Mutating a minibinder against a DUF309 domain-containing protein

The target was a DUF309 domain-containing protein from a Planctomycetales bacterium.

Target sequence: MMSNIPVLLPATQMPPYSYVPGKFPHPIRDPKGHSFGTAAEKVMYLDPDKWDYCDTYLRGIDLFNHGYYWESHESWEAVWNAAGREGTVADFIKGLIKLAAASVKAREGSAIGVARHATRGDKLFGKVQAETPNLMGLSLVELREFAQHLASNAEQVVNTSDAPVARLHDYVLVPAKTNATKTV

Starting minibinder sequence: TKREILERMKATEDREEFKRLARELKRAFEEEGPDDPVEDELQDLMSDRLGVGVEELWIGDDLN

Structure prediction before any mutation:
Amino acid sequence: MMSNIPVLLPATQMPPYSYVPGKFPHPIRDPKGHSFGTAAEKVMYLDPDKWDYCDTYLRGIDLFNHGYYWESHESWEAVWNAAGREGTVADFIKGLIKLAAASVKAREGSAIGVARHATRGDKLFGKVQAETPNLMGLSLVELREFAQHLASNAEQVVNTSDAPVARLHDYVLVPAKTNATKTV
Amino acid sequence: TKREILERMKATEDREEFKRLARELKRAFEEEGPDDPVEDELQDLMSDRLGVGVEELWIGDDLN
Repeated sequence: MMSNIPVLLPATQMPPYSYVPGKFPHPIRDPKGHSFGTAAEKVMYLDPDKWDYCDTYLRGIDLFNHGYYWESHESWEAVWNAAGREGTVADFIKGLIKLAAASVKAREGSAIGVARHATRGDKLFGKVQAETPNLMGLSLVELREFAQHLASNAEQVVNTSDAPVARLHDYVLVPAKTNATKTV
Repeated sequence: TKREILERMKATEDREEFKRLARELKRAFEEEGPDDPVEDELQDLMSDRLGVGVEELWIGDDLN
């Protein structure tokens, strides 16, 4: 599918492949990995009201939207740690991480793994939705619908292609400063 | 049980035993199904001890 997927950080170069265990070298630990020898990304402070100034958060979105699911989860894990690992914002980021993990499982050929991670993601988004309809530019209704779709269609989402990148989803994460949902 | 393995992980100071127990806990999740409270504690524990999230265990290379 040829769609116009926004790029939030246009100066950032995408990796030459997205890690799938068993198909490609581990990005950091393997000497042939695309990020070997680089320091782990760290986020010193997260202000969720200024999410559009958090390049690490935005990079996770760009990576996810372009099929780099392992790398997306790594970026968001740094954000999750900065969020303090507990509370509504942390649960929101963890939900995103679970969507990325579900997508890696699809590339590994595990429908069970897709459904497991997507179901956990939906539960986390449900906790967030109880506090707010939107967070960090994204709609919780839309995120839950996507997570539920993944969980229900896990076998159809599986894609074990040997391509260095395979984009799995029609849904695109498009954060907006005024993405306040008026209907849910 | 998953809880028993997690408690052994908390108790050990040996990095290699910690990783072995993590793999054992992964197998227990695969055999017995999800346990969200145990997973949440495991995630914090792995972040503190290994500097990685629980996804390194679920979707990575078994912490090698």

Every structure and binding outcome described here was a computer prediction, and none was measured in an experiment.

The first step was N64D, at the binder's tail, where the asparagine made a backbone hydrogen bond to target R29. In silico, the variant performed about level with the parent sequence, the best design so far, and was not kept. The aspartate hardly reached R29, although binder D61 gained a hydrogen bond to target Y19. The chain's end may have been too mobile to hold a charge pair.

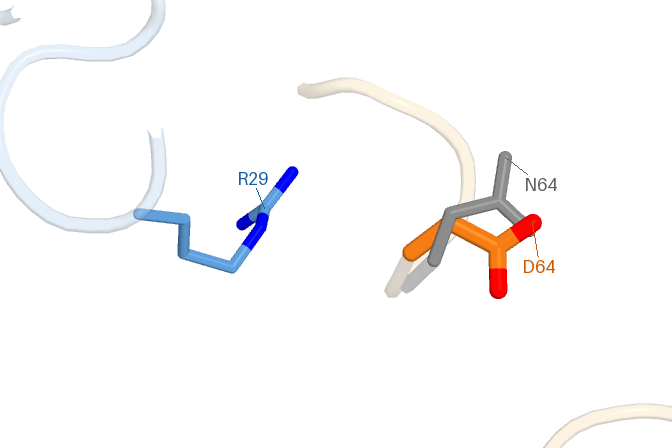
N64D beside target R29, with the old side chain in gray, the new one in orange and the target residue in blue. Here and below, any dashes link polar atoms that lie close in one sampled model; some don't hold up in repeat predictions, and the text doesn't count them.

Next came W58Y, in the binder's fourth helix. The tryptophan rested against target H117 and made a backbone hydrogen bond to target K105. The prediction scarcely moved, so W58 stayed. Tyrosine preserved both contacts while salt bridges shifted elsewhere, suggesting that a smaller aromatic ring could do much the same job.

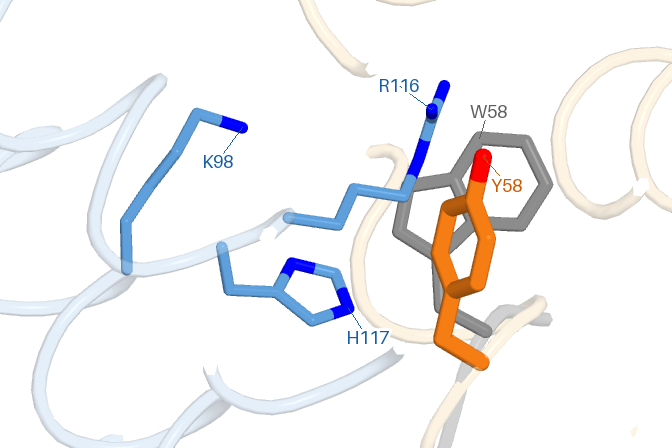
W58Y with target K98, R116 and H117.

In the binder's second helix, F29K replaced a phenylalanine that only grazed target R116. This mutation underperformed the parent sequence by a wide margin in silico and was dropped. The binder could no longer be placed reliably on the target. So faint a contact did not explain the loss; perhaps the ring supported the binder's own fold.

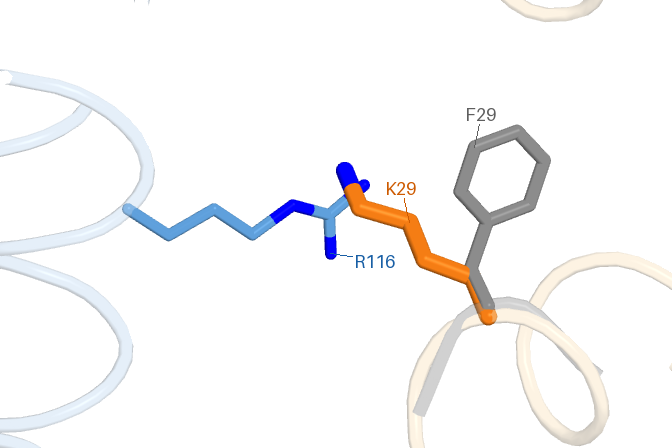
F29K laid onto the parent sequence's pose, near target R116.

D40E lengthened an acid in the binder's third helix that formed salt bridges with target K94 and R120. The variant underperformed in silico, and D40 was retained. Its binding position was uncertain, leaving no new contacts to interpret. Since the charge was unchanged, the shorter reach of aspartate probably suited this spot better.

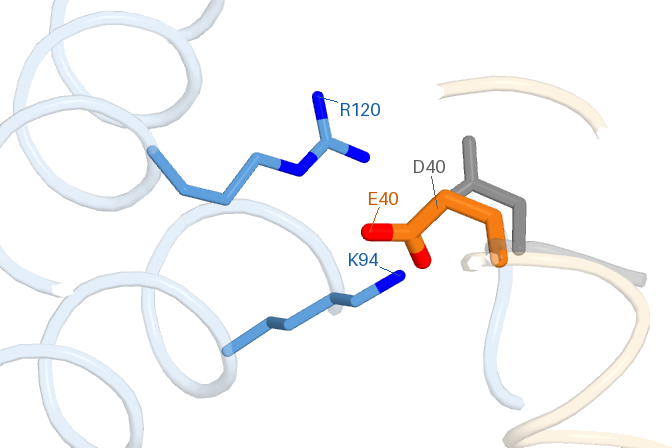
D40E overlaid on the parent sequence's pose, with target K94 and R120.

N64G returned to the binder's tail and its backbone hydrogen bond with target R29. The computed result was roughly a tie, and the parent sequence stood. Glycine, like aspartate, made only glancing contact with R29, so neither the asparagine side chain nor that bond seemed to matter much.

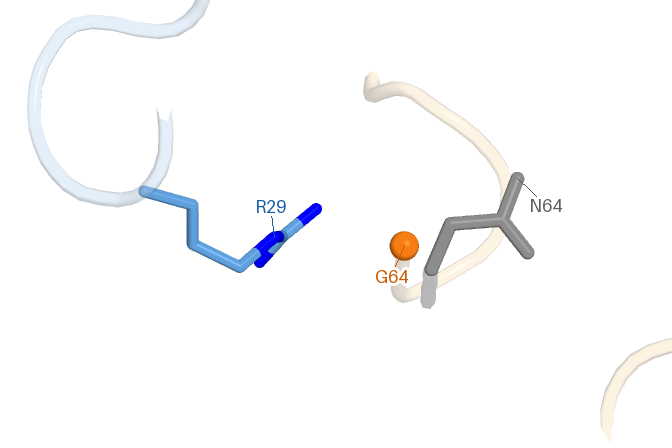
N64G next to target R29.

The following step, S47Y, put a large ring on the binder's third helix, where serine had just skimmed target W80 and R85. It outperformed the parent sequence in silico and was carried forward. The tyrosine lay against target W80, N81 and R85, while binder N64 lost its bond to target R29. The likely gain came from covering surface that serine was too small to reach, since a flat ring can sit well against both tryptophan and arginine.

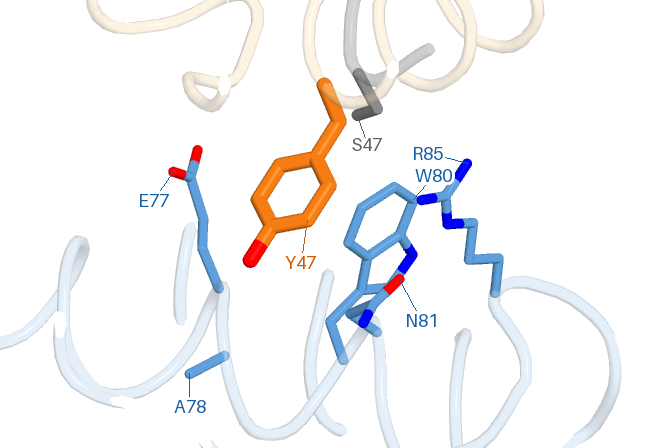
S47Y among target E77, A78, W80, N81 and R85.

With Y47 in place, E39R reversed a charge on the same helix, where the glutamate formed a salt bridge with target K98. In silico it underperformed severely and was discarded. No dependable bound arrangement emerged. An arginine here would have faced a positive patch, including target K98 and R120, so attraction had plausibly turned into repulsion.

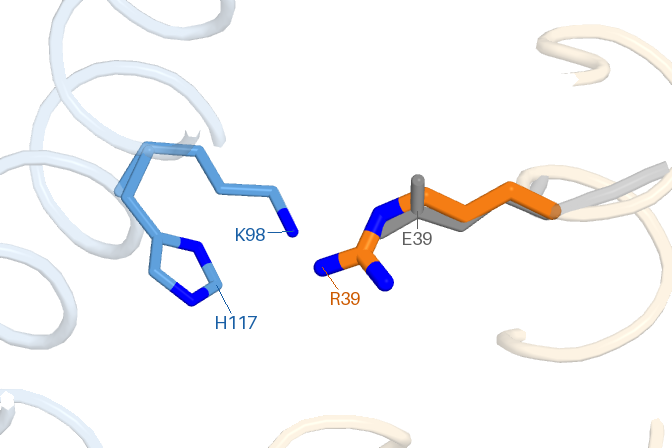
E39R laid onto the parent sequence's pose, with target K98 and H117.

E39I exchanged that same partner of target K98 for a branched, uncharged side chain. The variant fell far below the parent sequence in silico, and E39 remained. Again the binder's placement was unresolved. Repulsion alone could not account for both results, which pointed to a need for the acid itself.

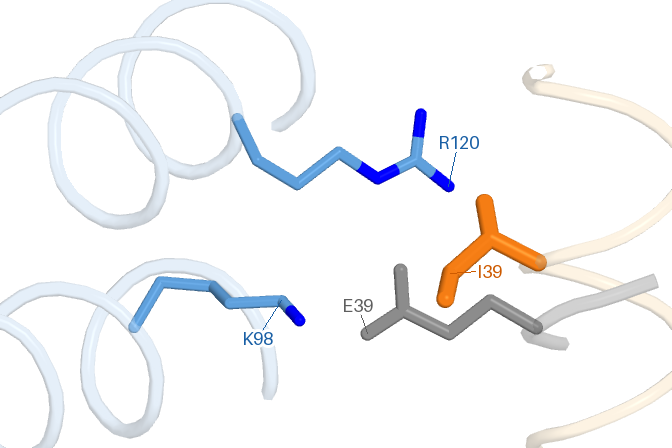
E39I near target K98 and R120.

G53S added a small side chain to the loop between the binder's third and fourth helices, where glycine made a backbone hydrogen bond to target E77. This variant outperformed in silico and became the parent sequence, now carrying S47Y/G53S. The serine nestled against E77 and hydrogen-bonded to it. Binder Y47 also bonded to E77 while leaving target N81, binder F29 settled onto target R116, and binder D48 lost its salt bridge to target R85. A hydroxyl is a natural partner for a carboxylate and probably helped, though the wider adjustments may have contributed.

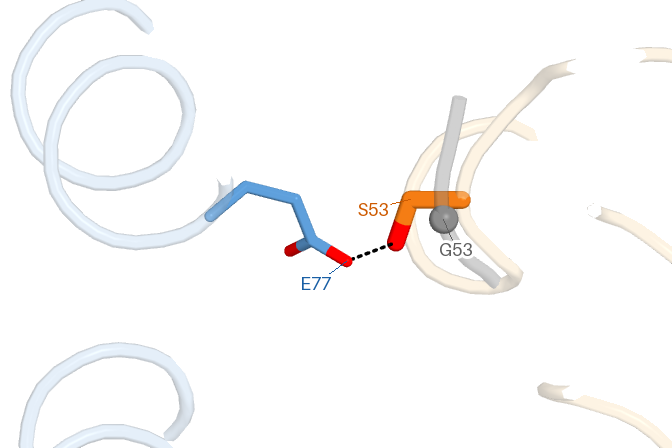
G53S beside target E77.

Then came I59S, in the binder's fourth helix. The isoleucine sat among target W70, H73, A101, V104 and K105. The mutation underperformed heavily in silico and was set aside. The prediction gave no trustworthy complex, presumably because a small polar side chain could not fill this largely hydrophobic pocket.

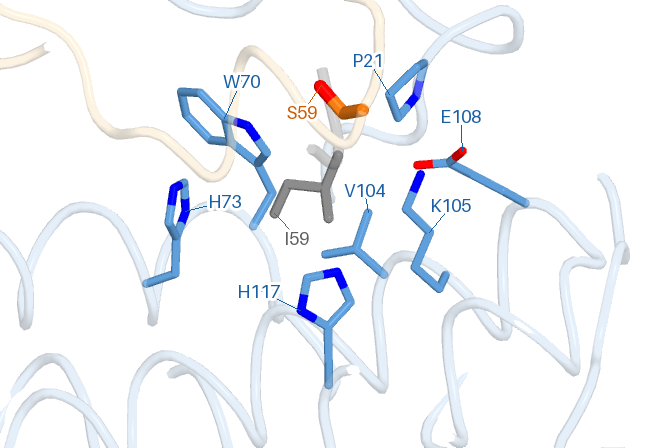
I59S with target P21, W70, H73, V104, K105, E108 and H117.

Back on the binder's third helix, Q43D replaced a glutamine that hydrogen-bonded to target E77 and leaned on target W80. It outperformed the parent sequence in silico and joined the retained mutations. The aspartate kept the W80 contact and formed a salt bridge with target K94, as did binder E55. Binder N64 regained its bond to target R29, while binder Y47 lost its bond to E77. Stronger charge pairing around K94 was the likely benefit.

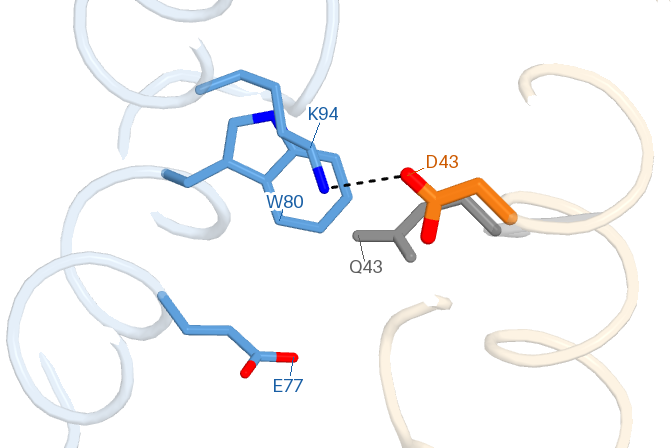
Q43D with target E77, W80 and K94.

On the S47Y/G53S/Q43D background, I59G removed the side chain that contacted target W70, H73, A101 and V104, at a residue whose backbone also bonded to W70. In silico the variant greatly underperformed, so isoleucine stayed. As with serine, no reliable binding mode appeared. Both results suggested that the pocket needed nonpolar bulk, and glycine may also have loosened the helix.

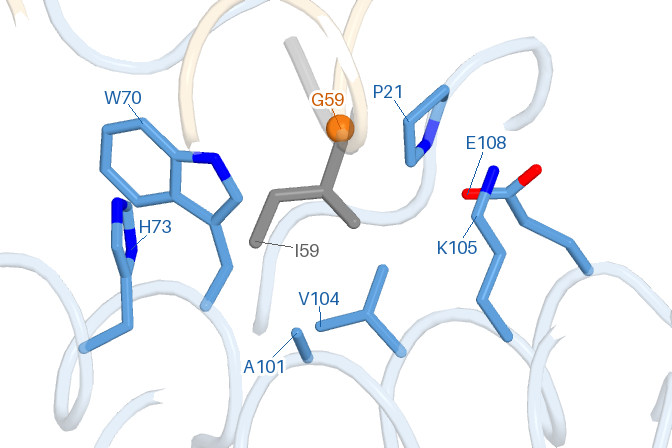
I59G overlaid on the parent sequence's pose, with target P21, W70, H73, A101, V104, K105 and E108.

F29L changed the binder phenylalanine that by now rested on target R116. This step underperformed the parent sequence by a large margin in silico and was not adopted. Leucine made a backbone hydrogen bond to R116 in place of the ring's packing. Binder E39 switched its pairing from target K98 to R120, and binder D43 lost touch with target W80. Taken with F29K, this suggested that the ring helped hold the binder's helices in position, and that hydrophobicity alone was not enough.

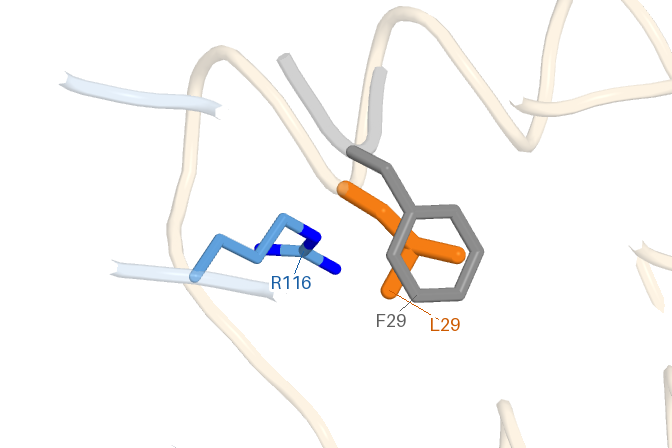
F29L beside target R116.

D61M altered the binder's tail loop, where the aspartate lay against target H26 and R29 and formed a salt bridge with the arginine. The parent sequence far outperformed this variant in silico and was kept. Methionine still touched R29, but the salt bridge and the H26 contact were gone, as was the hydrogen bond from binder E56 to H26. Farther away, binder E55 parted from target K94, and binder W58 from target R116. The charge pair had probably anchored this edge of the interface.

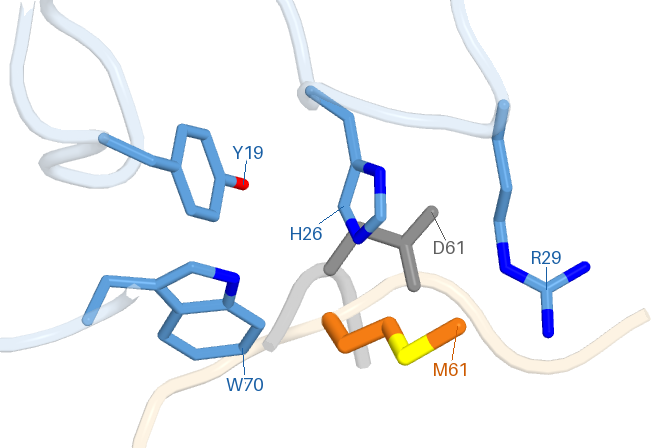
D61M with target Y19, H26, R29 and W70.

E39W placed a bulky aromatic where the binder's glutamate now bridged to target K98 and R116. It underperformed sharply in silico and was rejected. The binder had no well-defined position on the target. Arginine, isoleucine and tryptophan differed widely in shape, but each removed the negative charge, the simplest explanation for their shared outcome.

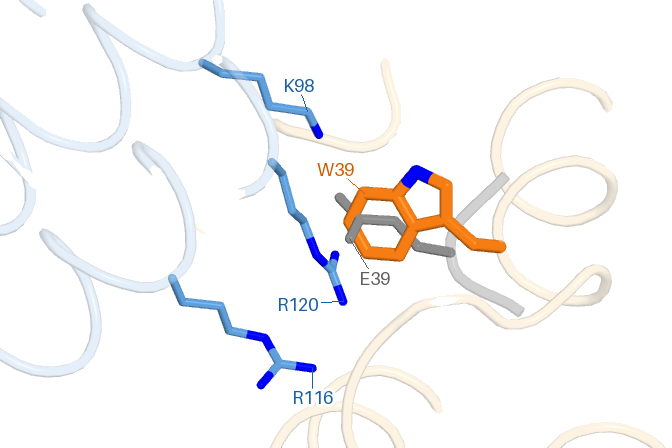
E39W near target K98, R116 and R120.

The best design overall carried Q43D/S47Y/G53S. It far outperformed the starting design in silico, and its interface was predicted with confidence.

Final sequence: TKREILERMKATEDREEFKRLARELKRAFEEEGPDDPVEDELDDLMYDRLGVSVEELWIGDDLN

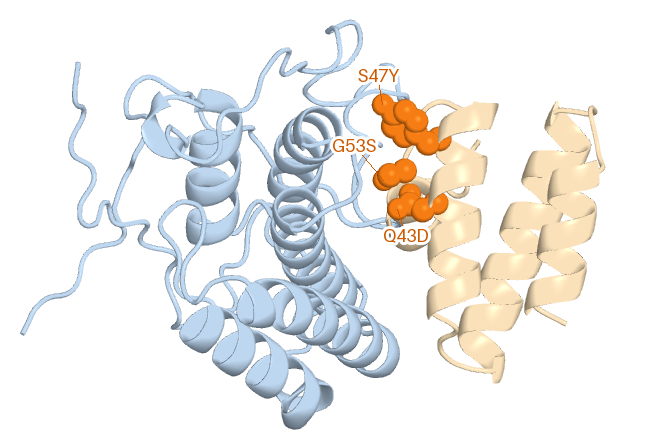
The whole final complex, with the target in pale blue, the binder in pale orange and the side chains of Q43D/S47Y/G53S as orange spheres.

So what did this target want from a binder? The predictions favored acids facing its lysines and arginines. On the binder's third helix, D36 paired with target R120 and K123, E39 with target K98 and R116, D40 with target R120, and D43 with target K94. Farther along, binder E55 reached target K94 and K98, and binder D61 held target R29. Binder D36 and E55 were never mutated, so their importance rested on modelled contacts alone.

Around those charges, the predictions favored well-fitted packing: isoleucine at binder position 59 for the pocket lined by target W70, H73, A101 and V104, phenylalanine at binder position 29, and tyrosine at binder position 47 against target N81 and R85. A small hydroxyl at binder position 53 suited target E77. Binder position 58 accepted tryptophan or tyrosine, and position 64 tolerated both replacements tried.

The changes to avoid, for predicted binding, were removing the acid from binder E39 or D61, lengthening D40, shrinking I59 to serine or glycine, and trading the ring of F29 for lysine or even leucine.